Mutating a nanobody against 30S ribosomal protein S23

The target is 30S ribosomal protein S23 from Clostridia, and the binder is a nanobody. Residues are numbered sequentially along each chain as shown, so binder numbers differ from standard antibody schemes.

Target sequence: MYKNYSDLQVWQKAHELVKDIYAINFKFKYDEKYALHSQLRRAVISVPANIAEGVARQHNKEFVQFLFIAKGSLSETSYYLQFCYEQKYISKDDFEKLHDKCDHIDRMLGSLISKIKADF

Starting nanobody: QVQLQESGGGLVQAGGSLRLSCAASGRISSILAMGWYRQAPGKERELVATIILGGVIIYADSVRGRFTIARDNAKNTVYLQMNSLNPEDTAVYYCNAILRDRRTGRPYDYWGQGTQVTVSS

Every structure and every effect on binding described here was computed, not measured.

Trial 1 combined two mutations in the nanobody's CDR3 loop, P107V and D109E. In the starting design, P107 packed against the target's R42, and D109 both packed on that arginine and formed a salt bridge with it. The double mutant was predicted to be a stronger binder, so V107 and E109 were both carried into the working design. In the new model, V107 still rested on R42, while E109 had changed partners: it formed a salt bridge with the target's R41 and a hydrogen bond with S38. The binder's I98 also came to pack on R41, while R102 lost its salt bridge with E53. Glutamate keeps the negative charge of aspartate on a longer side chain, which may have helped it reach this new pair. The two mutations were made together, so their shares cannot be separated.

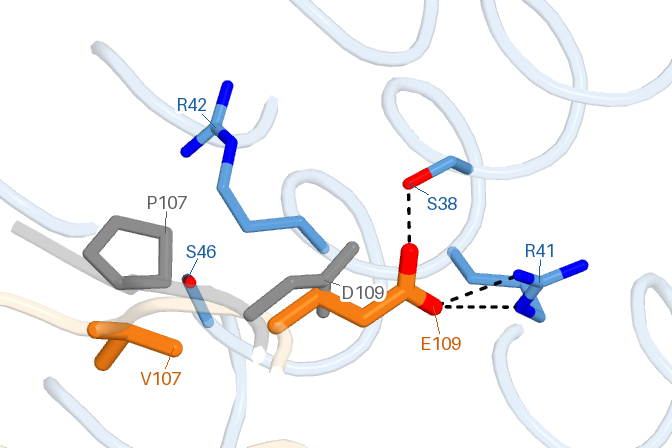
P107V and D109E in trial 1, with the old side chains in gray, the new ones in orange and the target's S38, R41, R42 and S46 in blue. Only one of the repeated predictions is pictured each time, with dashes for its possible hydrogen bonds; only those that persist from model to model count as bonds in the text.

Trial 2 moved to the CDR2 loop with I52K and I58W. In the working design, I52 lay against the target's Y22 and I45, and I58 lay against Y22. The pair was predicted to be severely damaging, and the working design stayed as it was. The modelling did not settle on a trustworthy placement for this variant, so no new contacts can be described. Poor fit is a plausible cause, since lysine brings a charge to a greasy contact and tryptophan is much larger than isoleucine, but the trial does not show which mutation did the harm.

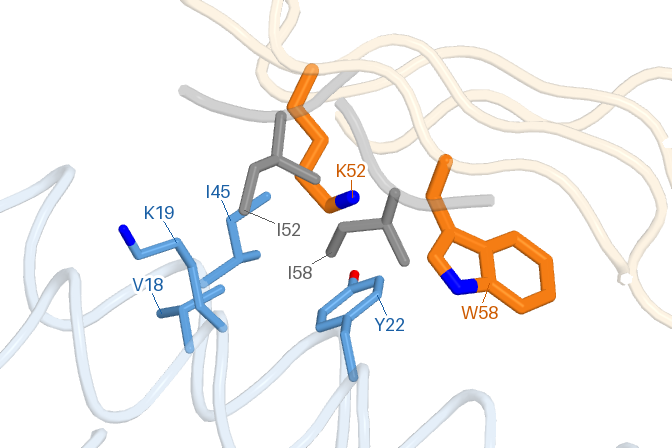
I52K and I58W in trial 2, drawn with the target's V18, K19, Y22 and I45.

Trial 3 paired I52Y in CDR2 with R100V in CDR3. I52 was packing on Y22 and I45 of the target, and R100 made a hydrogen bond to the target's N50. Predicted affinity fell by a large margin, and neither mutation was kept. Once more the binder could not be placed reliably, which leaves the new contacts unknown. Tyrosine is bulkier and more polar than isoleucine, so it may have suited the surface around Y22 and I45 poorly. The contribution of R100V remains open.

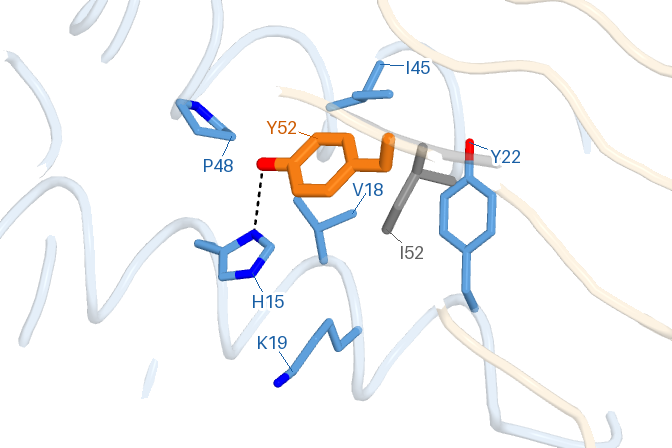
I52Y in trial 3, drawn with the target's H15, V18, K19, Y22, I45 and P48.

Trial 4 tested a single mutation, I58F, in CDR2. The isoleucine packed on the target's Y22. Phenylalanine was expected to make a weaker binder, and I58 was retained. The modelled ring actually touched more of the target than isoleucine had, reaching K19 and A23 as well as Y22. The contacts therefore do not explain the loss. The larger ring may simply have fitted less comfortably, but that is only a guess.

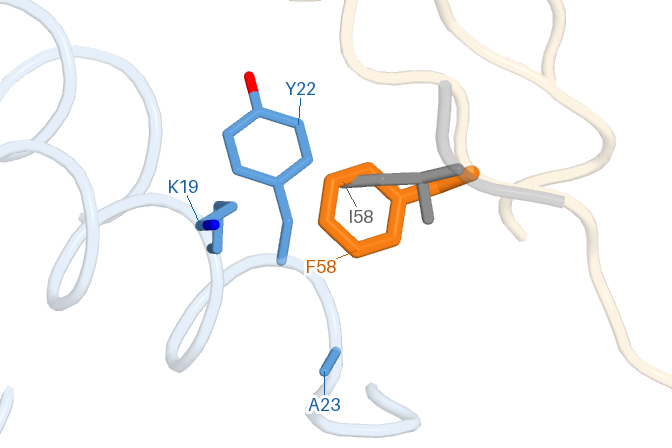
I58F in trial 4, drawn with the target's K19, Y22 and A23.

Trial 5 returned to CDR3 with V107Q, replacing the valine introduced in trial 1. V107 packed on the target's R42. Predicted affinity was lower with glutamine, and the valine stayed. This came despite apparent gains: Q107 packed on both R42 and S46 and formed a hydrogen bond with S46, while the binder's R100 also came to pack on E53. One possible reason is that a polar side chain gives up contact with water when it is pressed against the target, and the new hydrogen bond may not have repaid that cost.

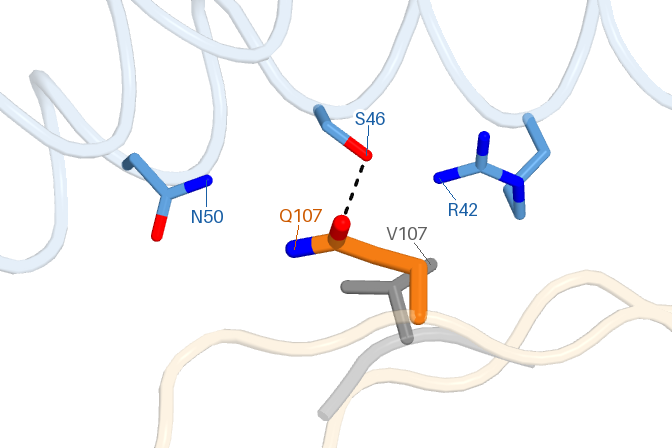
V107Q in trial 5, drawn with the target's R42, S46 and N50.

Trial 6 made three mutations at once: L32R in CDR1, and T50H and I52W in CDR2. L32 packed on the target's I45 and A49, T50 on Y22, and I52 on Y22 and I45. The triple mutant was predicted to be a far weaker binder, and the working design did not change. Its position on the target could not be modelled with confidence. Arginine puts a charge where leucine had met greasy side chains, and the other two replacements are both larger than the originals. Any of these changes could have contributed, and the trial cannot rank them.

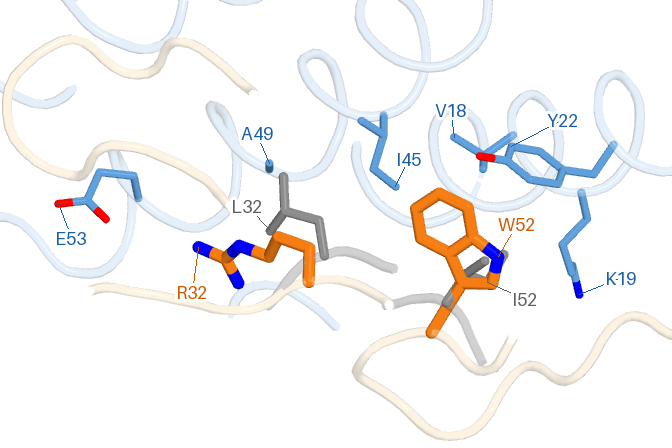
L32R and I52W in trial 6, drawn with the target's V18, K19, Y22, I45, A49 and E53.

Trial 7 made another single change at position 58, I58L. As before, the isoleucine rested on the target's Y22. This mutation was predicted to be tolerated, with affinity about the same, so there was no gain to carry forward and I58 remained. L58 kept the contact with Y22, although a salt bridge elsewhere, between the binder's E44 and the target's K33, disappeared from the model. Leucine and isoleucine are equally greasy and similar in size, which probably accounts for the near-even result.

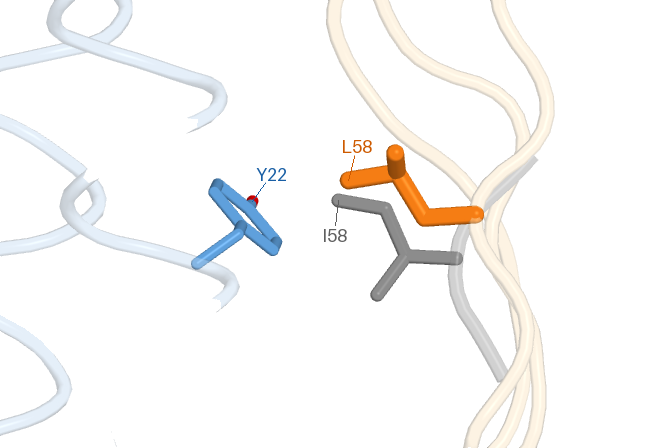
I58L in trial 7, drawn with the target's Y22.

Trial 8 tested L53G in CDR2. The leucine packed on the target's P48 and A49. Predicted affinity decreased, and L53 was kept. The glycine was left with little more than a faint approach to the target's Y5. Glycine has no side chain with which to cover a greasy surface, so the loss of leucine's packing is the likely reason.

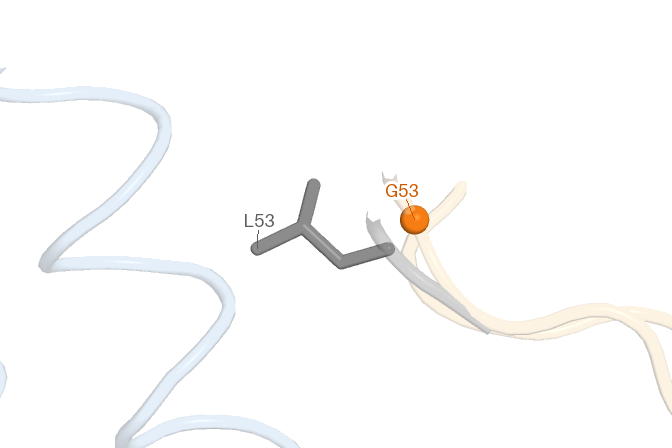
L53G in trial 8, with the old binder laid onto the new pose and no target residue close enough to be drawn.

Trial 9 tested V56Y, also in CDR2. The valine packed on the target's H15 and K19. The change was predicted to be neutral, and valine stayed in the working design. Y56 held on to K19 but no longer packed on H15. Elsewhere, the binder's Y37 gained packing on F28 and its R100 gained packing on E53. Contacts lost and gained may roughly have cancelled, which would suit a position that accepts side chains of quite different size.

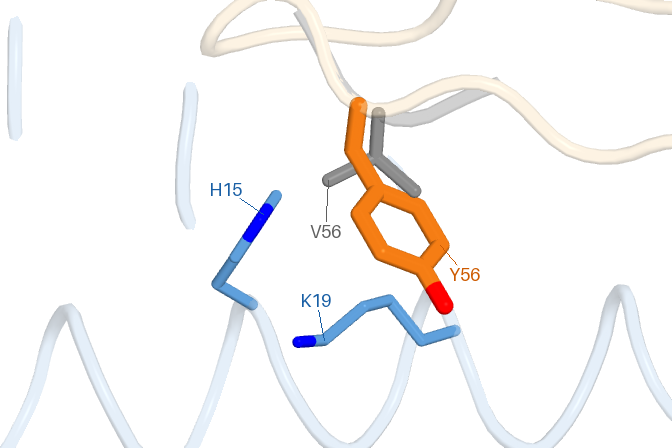
V56Y in trial 9, drawn with the target's H15 and K19.

Trial 10 combined L32H in CDR1, L53P in CDR2 and R100F in CDR3. L32 packed on the target's I45 and A49, L53 packed on P48 and A49, and R100 formed a hydrogen bond with N50. The combination was predicted to be highly damaging, and all three original residues were kept. No dependable arrangement emerged from the modelling, so the new contacts are unknown. Histidine is more polar than leucine and proline is more rigid, and either property could have disturbed the greasy contacts. The blame cannot be divided among the three.

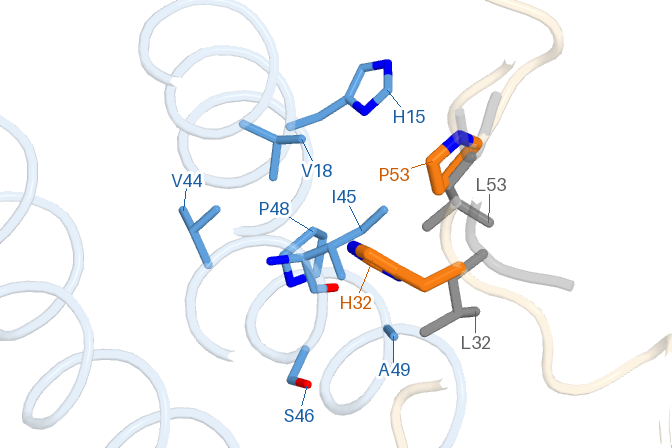
L32H and L53P in trial 10, with the variant laid onto the earlier design's pose and the target's H15, V18, V44, I45, S46, P48 and A49 drawn.

Trial 11 paired A33M in CDR1 with I98Q in CDR3. A33 only came near the target's Y22 and I45, whereas I98 packed on R41, R42 and I45. Predicted affinity dropped sharply, and the working design was unchanged. M33 did pack on I45, and Q98 formed a hydrogen bond with Y22. The binder's N96 gained a hydrogen bond to R41, and R100 and R102 both engaged E53. These gains evidently did not compensate. Replacing a greasy isoleucine with a polar glutamine gave up its packing on three target residues, which may be the main cost, though A33M could share the blame.

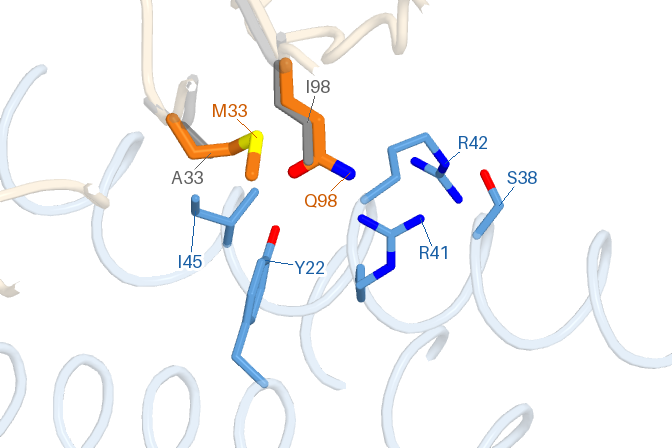
A33M and I98Q in trial 11, drawn with the target's Y22, S38, R41, R42 and I45.

Trial 12 tested R100L alone in CDR3. The arginine formed a hydrogen bond with the target's N50. Leucine was predicted to be advantageous, and L100 joined V107 and E109 in the working design. The new side chain itself only approached A49, N50 and E53. The visible gains were at its neighbour R102, which now packed on E53, formed a salt bridge with it and made a hydrogen bond to R57 through its backbone. The binder's I98 lost its packing on R41, and E109 lost its packing on S38. With one positive charge removed nearby, R102 may have been freer to pair with the negative E53.

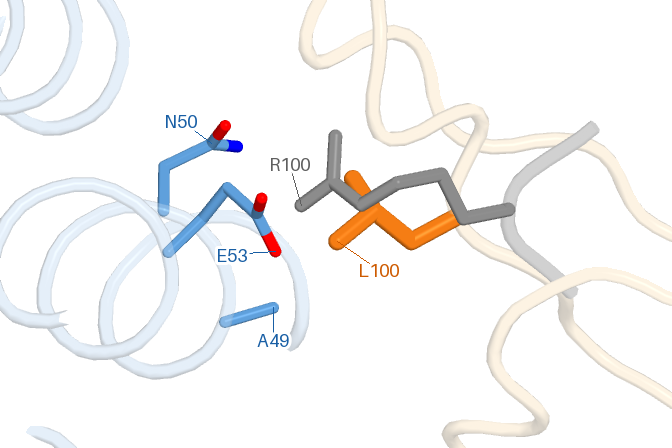
R100L in trial 12, drawn with the target's A49, N50 and E53.

Trial 13 made three mutations: L53G and I58V in CDR2, and V107L in CDR3. In the updated working design, L53 packed on the target's W11 and P48, I58 on Y22, and V107 on R42 and S46. The triple mutant was expected to be a much weaker binder, and none of its changes was kept. The models gave no reliable position for it. L53G had already lowered predicted affinity alone in trial 8, so the loss of that greasy side chain probably contributed. The effects of I58V and V107L were not isolated.

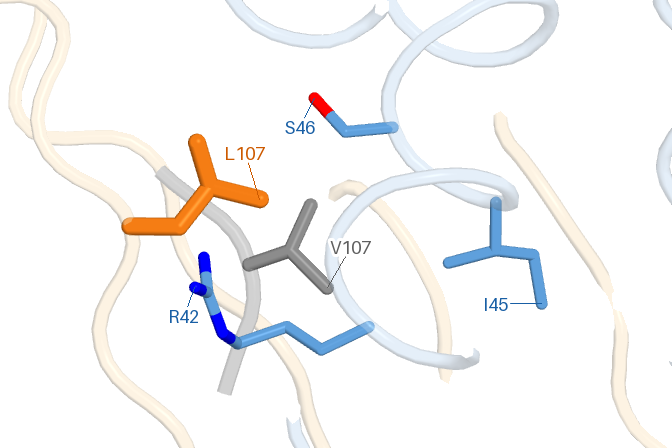
V107L in trial 13, drawn with the target's R42, I45 and S46.

Trial 14 tested G54V in CDR2. The glycine did no more than come close to the target's H15. Predicted affinity was essentially unchanged, so G54 stayed for the time being. V54 packed on the target's Y5, and the neighbouring L53 gained packing on H15, V18 and I45. The contacts do not explain why these additions brought no predicted benefit.

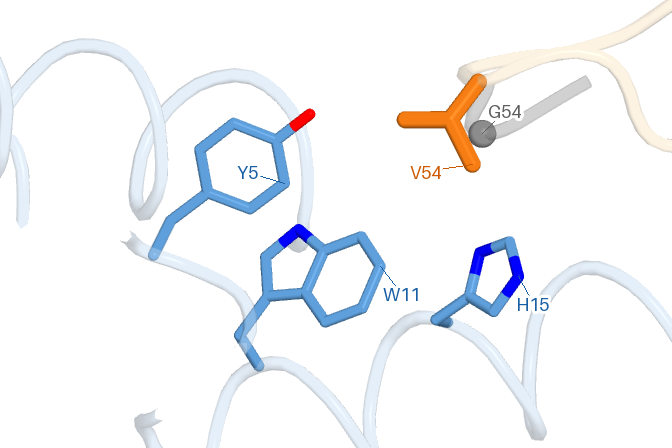
G54V in trial 14, drawn with the target's Y5, W11 and H15.

Trial 15 combined G54V again with I57K, both in CDR2, and L100M in CDR3. G54 approached H15, I57 had no steady contact with the target, and L100 lay near A49, N50 and E53 without firm packing. This combination was predicted to have higher affinity, so V54, K57 and M100 all entered the working design. V54 packed on Y5, and M100 packed on A49 and E53. I52 gained contact with I45, and L53 with H15 and V18. K57 still had no steady partner on the target. Methionine is longer and more flexible than leucine, which may have helped it settle where leucine had only come close. G54V alone had been neutral, but the separate effects of I57K and L100M were never tested.

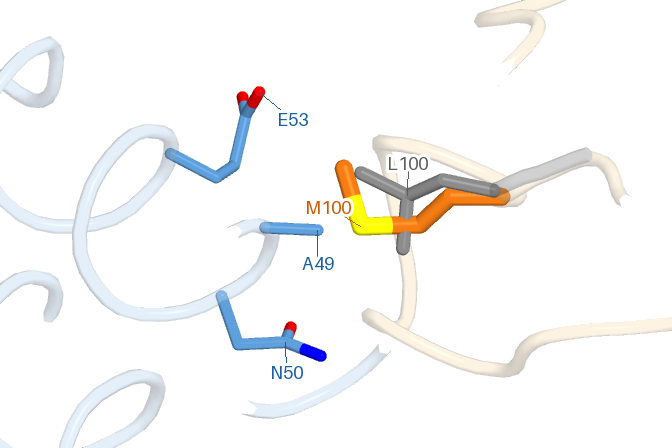
L100M in trial 15, drawn with the target's A49, N50 and E53.

Trial 16 combined L32M and A33W in CDR1 with R102K in CDR3. L32 packed on the target's I45 and A49, and A33 sat near Y22 and I45. R102 packed on E53, formed a salt bridge with it and made a backbone hydrogen bond to R57. The triple mutant was predicted to be severely damaging, and the working design stood. M32 kept A49 but not I45, and W33 packed on both Y22 and I45. K102 kept its packing and backbone hydrogen bond but not the salt bridge. I52 gained contact with H15, yet both I52 and T50 lost Y22, and Y37 lost its packing on R41. The large tryptophan may have displaced its neighbours, although the three mutations cannot be untangled.

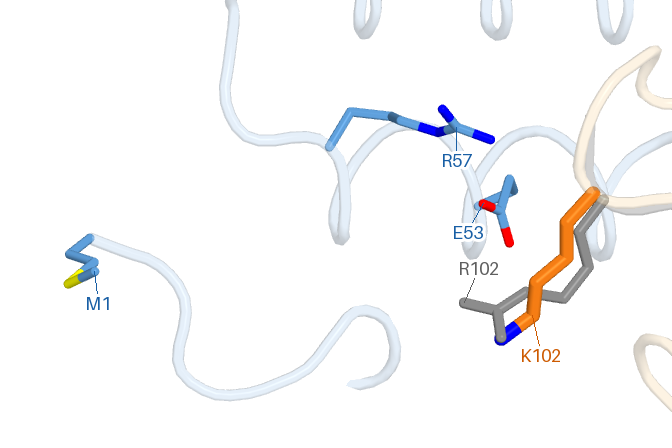
R102K in trial 16, drawn with the target's M1, E53 and R57.

Trial 17 tested G105I in CDR3. The glycine's backbone formed a hydrogen bond with the target's N50. Predicted affinity decreased greatly, and G105 was retained. I105 packed on the target's F66, but the hydrogen bond to N50 was gone. I52 gained V18 and V56 gained H15, while Y37 lost packing on R41, L53 on V18 and M100 on E53. The bulky side chain probably could not be accommodated without disturbing the loop's other contacts.

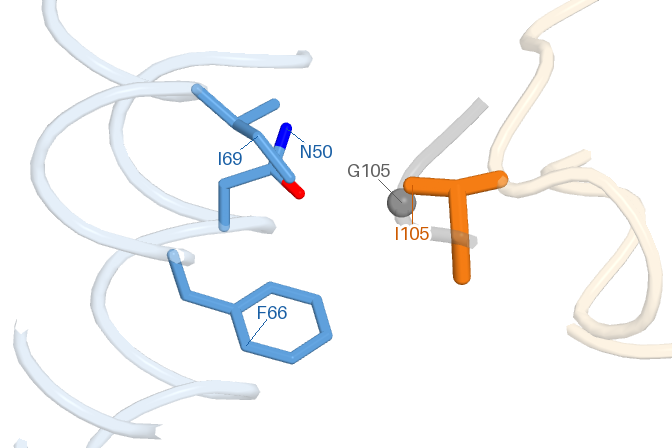
G105I in trial 17, drawn with the target's N50, F66 and I69.

The best design overall was the one from trial 15, which differs from the start by G54V, I57K, R100M, P107V and D109E. Its predicted affinity is far higher than that of the starting nanobody.

Final nanobody: QVQLQESGGGLVQAGGSLRLSCAASGRISSILAMGWYRQAPGKERELVATIILVGVKIYADSVRGRFTIARDNAKNTVYLQMNSLNPEDTAVYYCNAILMDRRTGRVYEYWGQGTQVTVSS

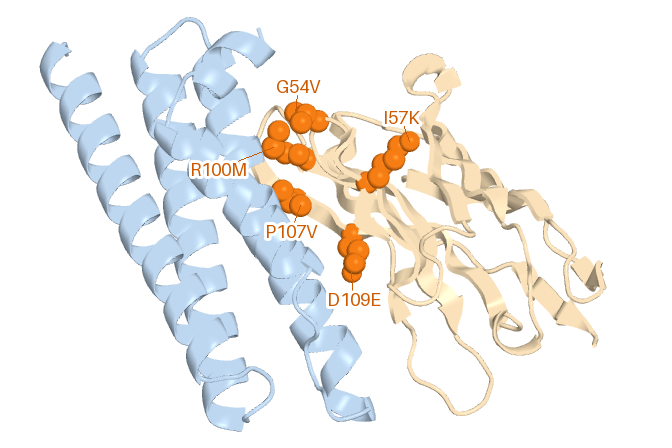
The whole final complex, with the target in pale blue, the binder in pale orange and the side chains that differ from the start as orange spheres.

What the predictions favor for this target is a greasy centre flanked by well-matched charges. The centre is formed by the binder's L32, I52, L53, I58 and I98, which meet the target's Y22, I45, P48 and A49, with H15 and V18 at the edge. Position 53 has the clearest support, since glycine alone weakened predicted binding. Position 58 accepted leucine but not phenylalanine, which points to a medium-sized, non-aromatic side chain. Every replacement tried at 32, 52 and 98 came with a large predicted loss, but always alongside other mutations, so keeping leucine or isoleucine there is prudent rather than proven. The same caution applies to enlarging A33.

At the rim, the target's R41 and R42 favor a negative side chain at 109, where glutamate did well together with V107. Valine was also predicted to be better than glutamine at 107. On the other side, E53 favors a positive charge at 102, with an uncharged, greasy side chain at 100: leucine helped alone, and methionine was part of the best combination. Valine and phenylalanine at 100 appeared only in failed combinations, so they remain unjudged. G105 is best left as glycine, while positions 54 and 56 look more permissive. The framework residues Y37, Q39, E44 and R45 also touch the target in the final model, but they were never varied.

The main things to avoid are charged or polar groups in the greasy centre, oversized side chains where space seems limited, and the assumption that more contacts mean stronger binding. I58F and V107Q both added contacts and were still predicted to bind less well.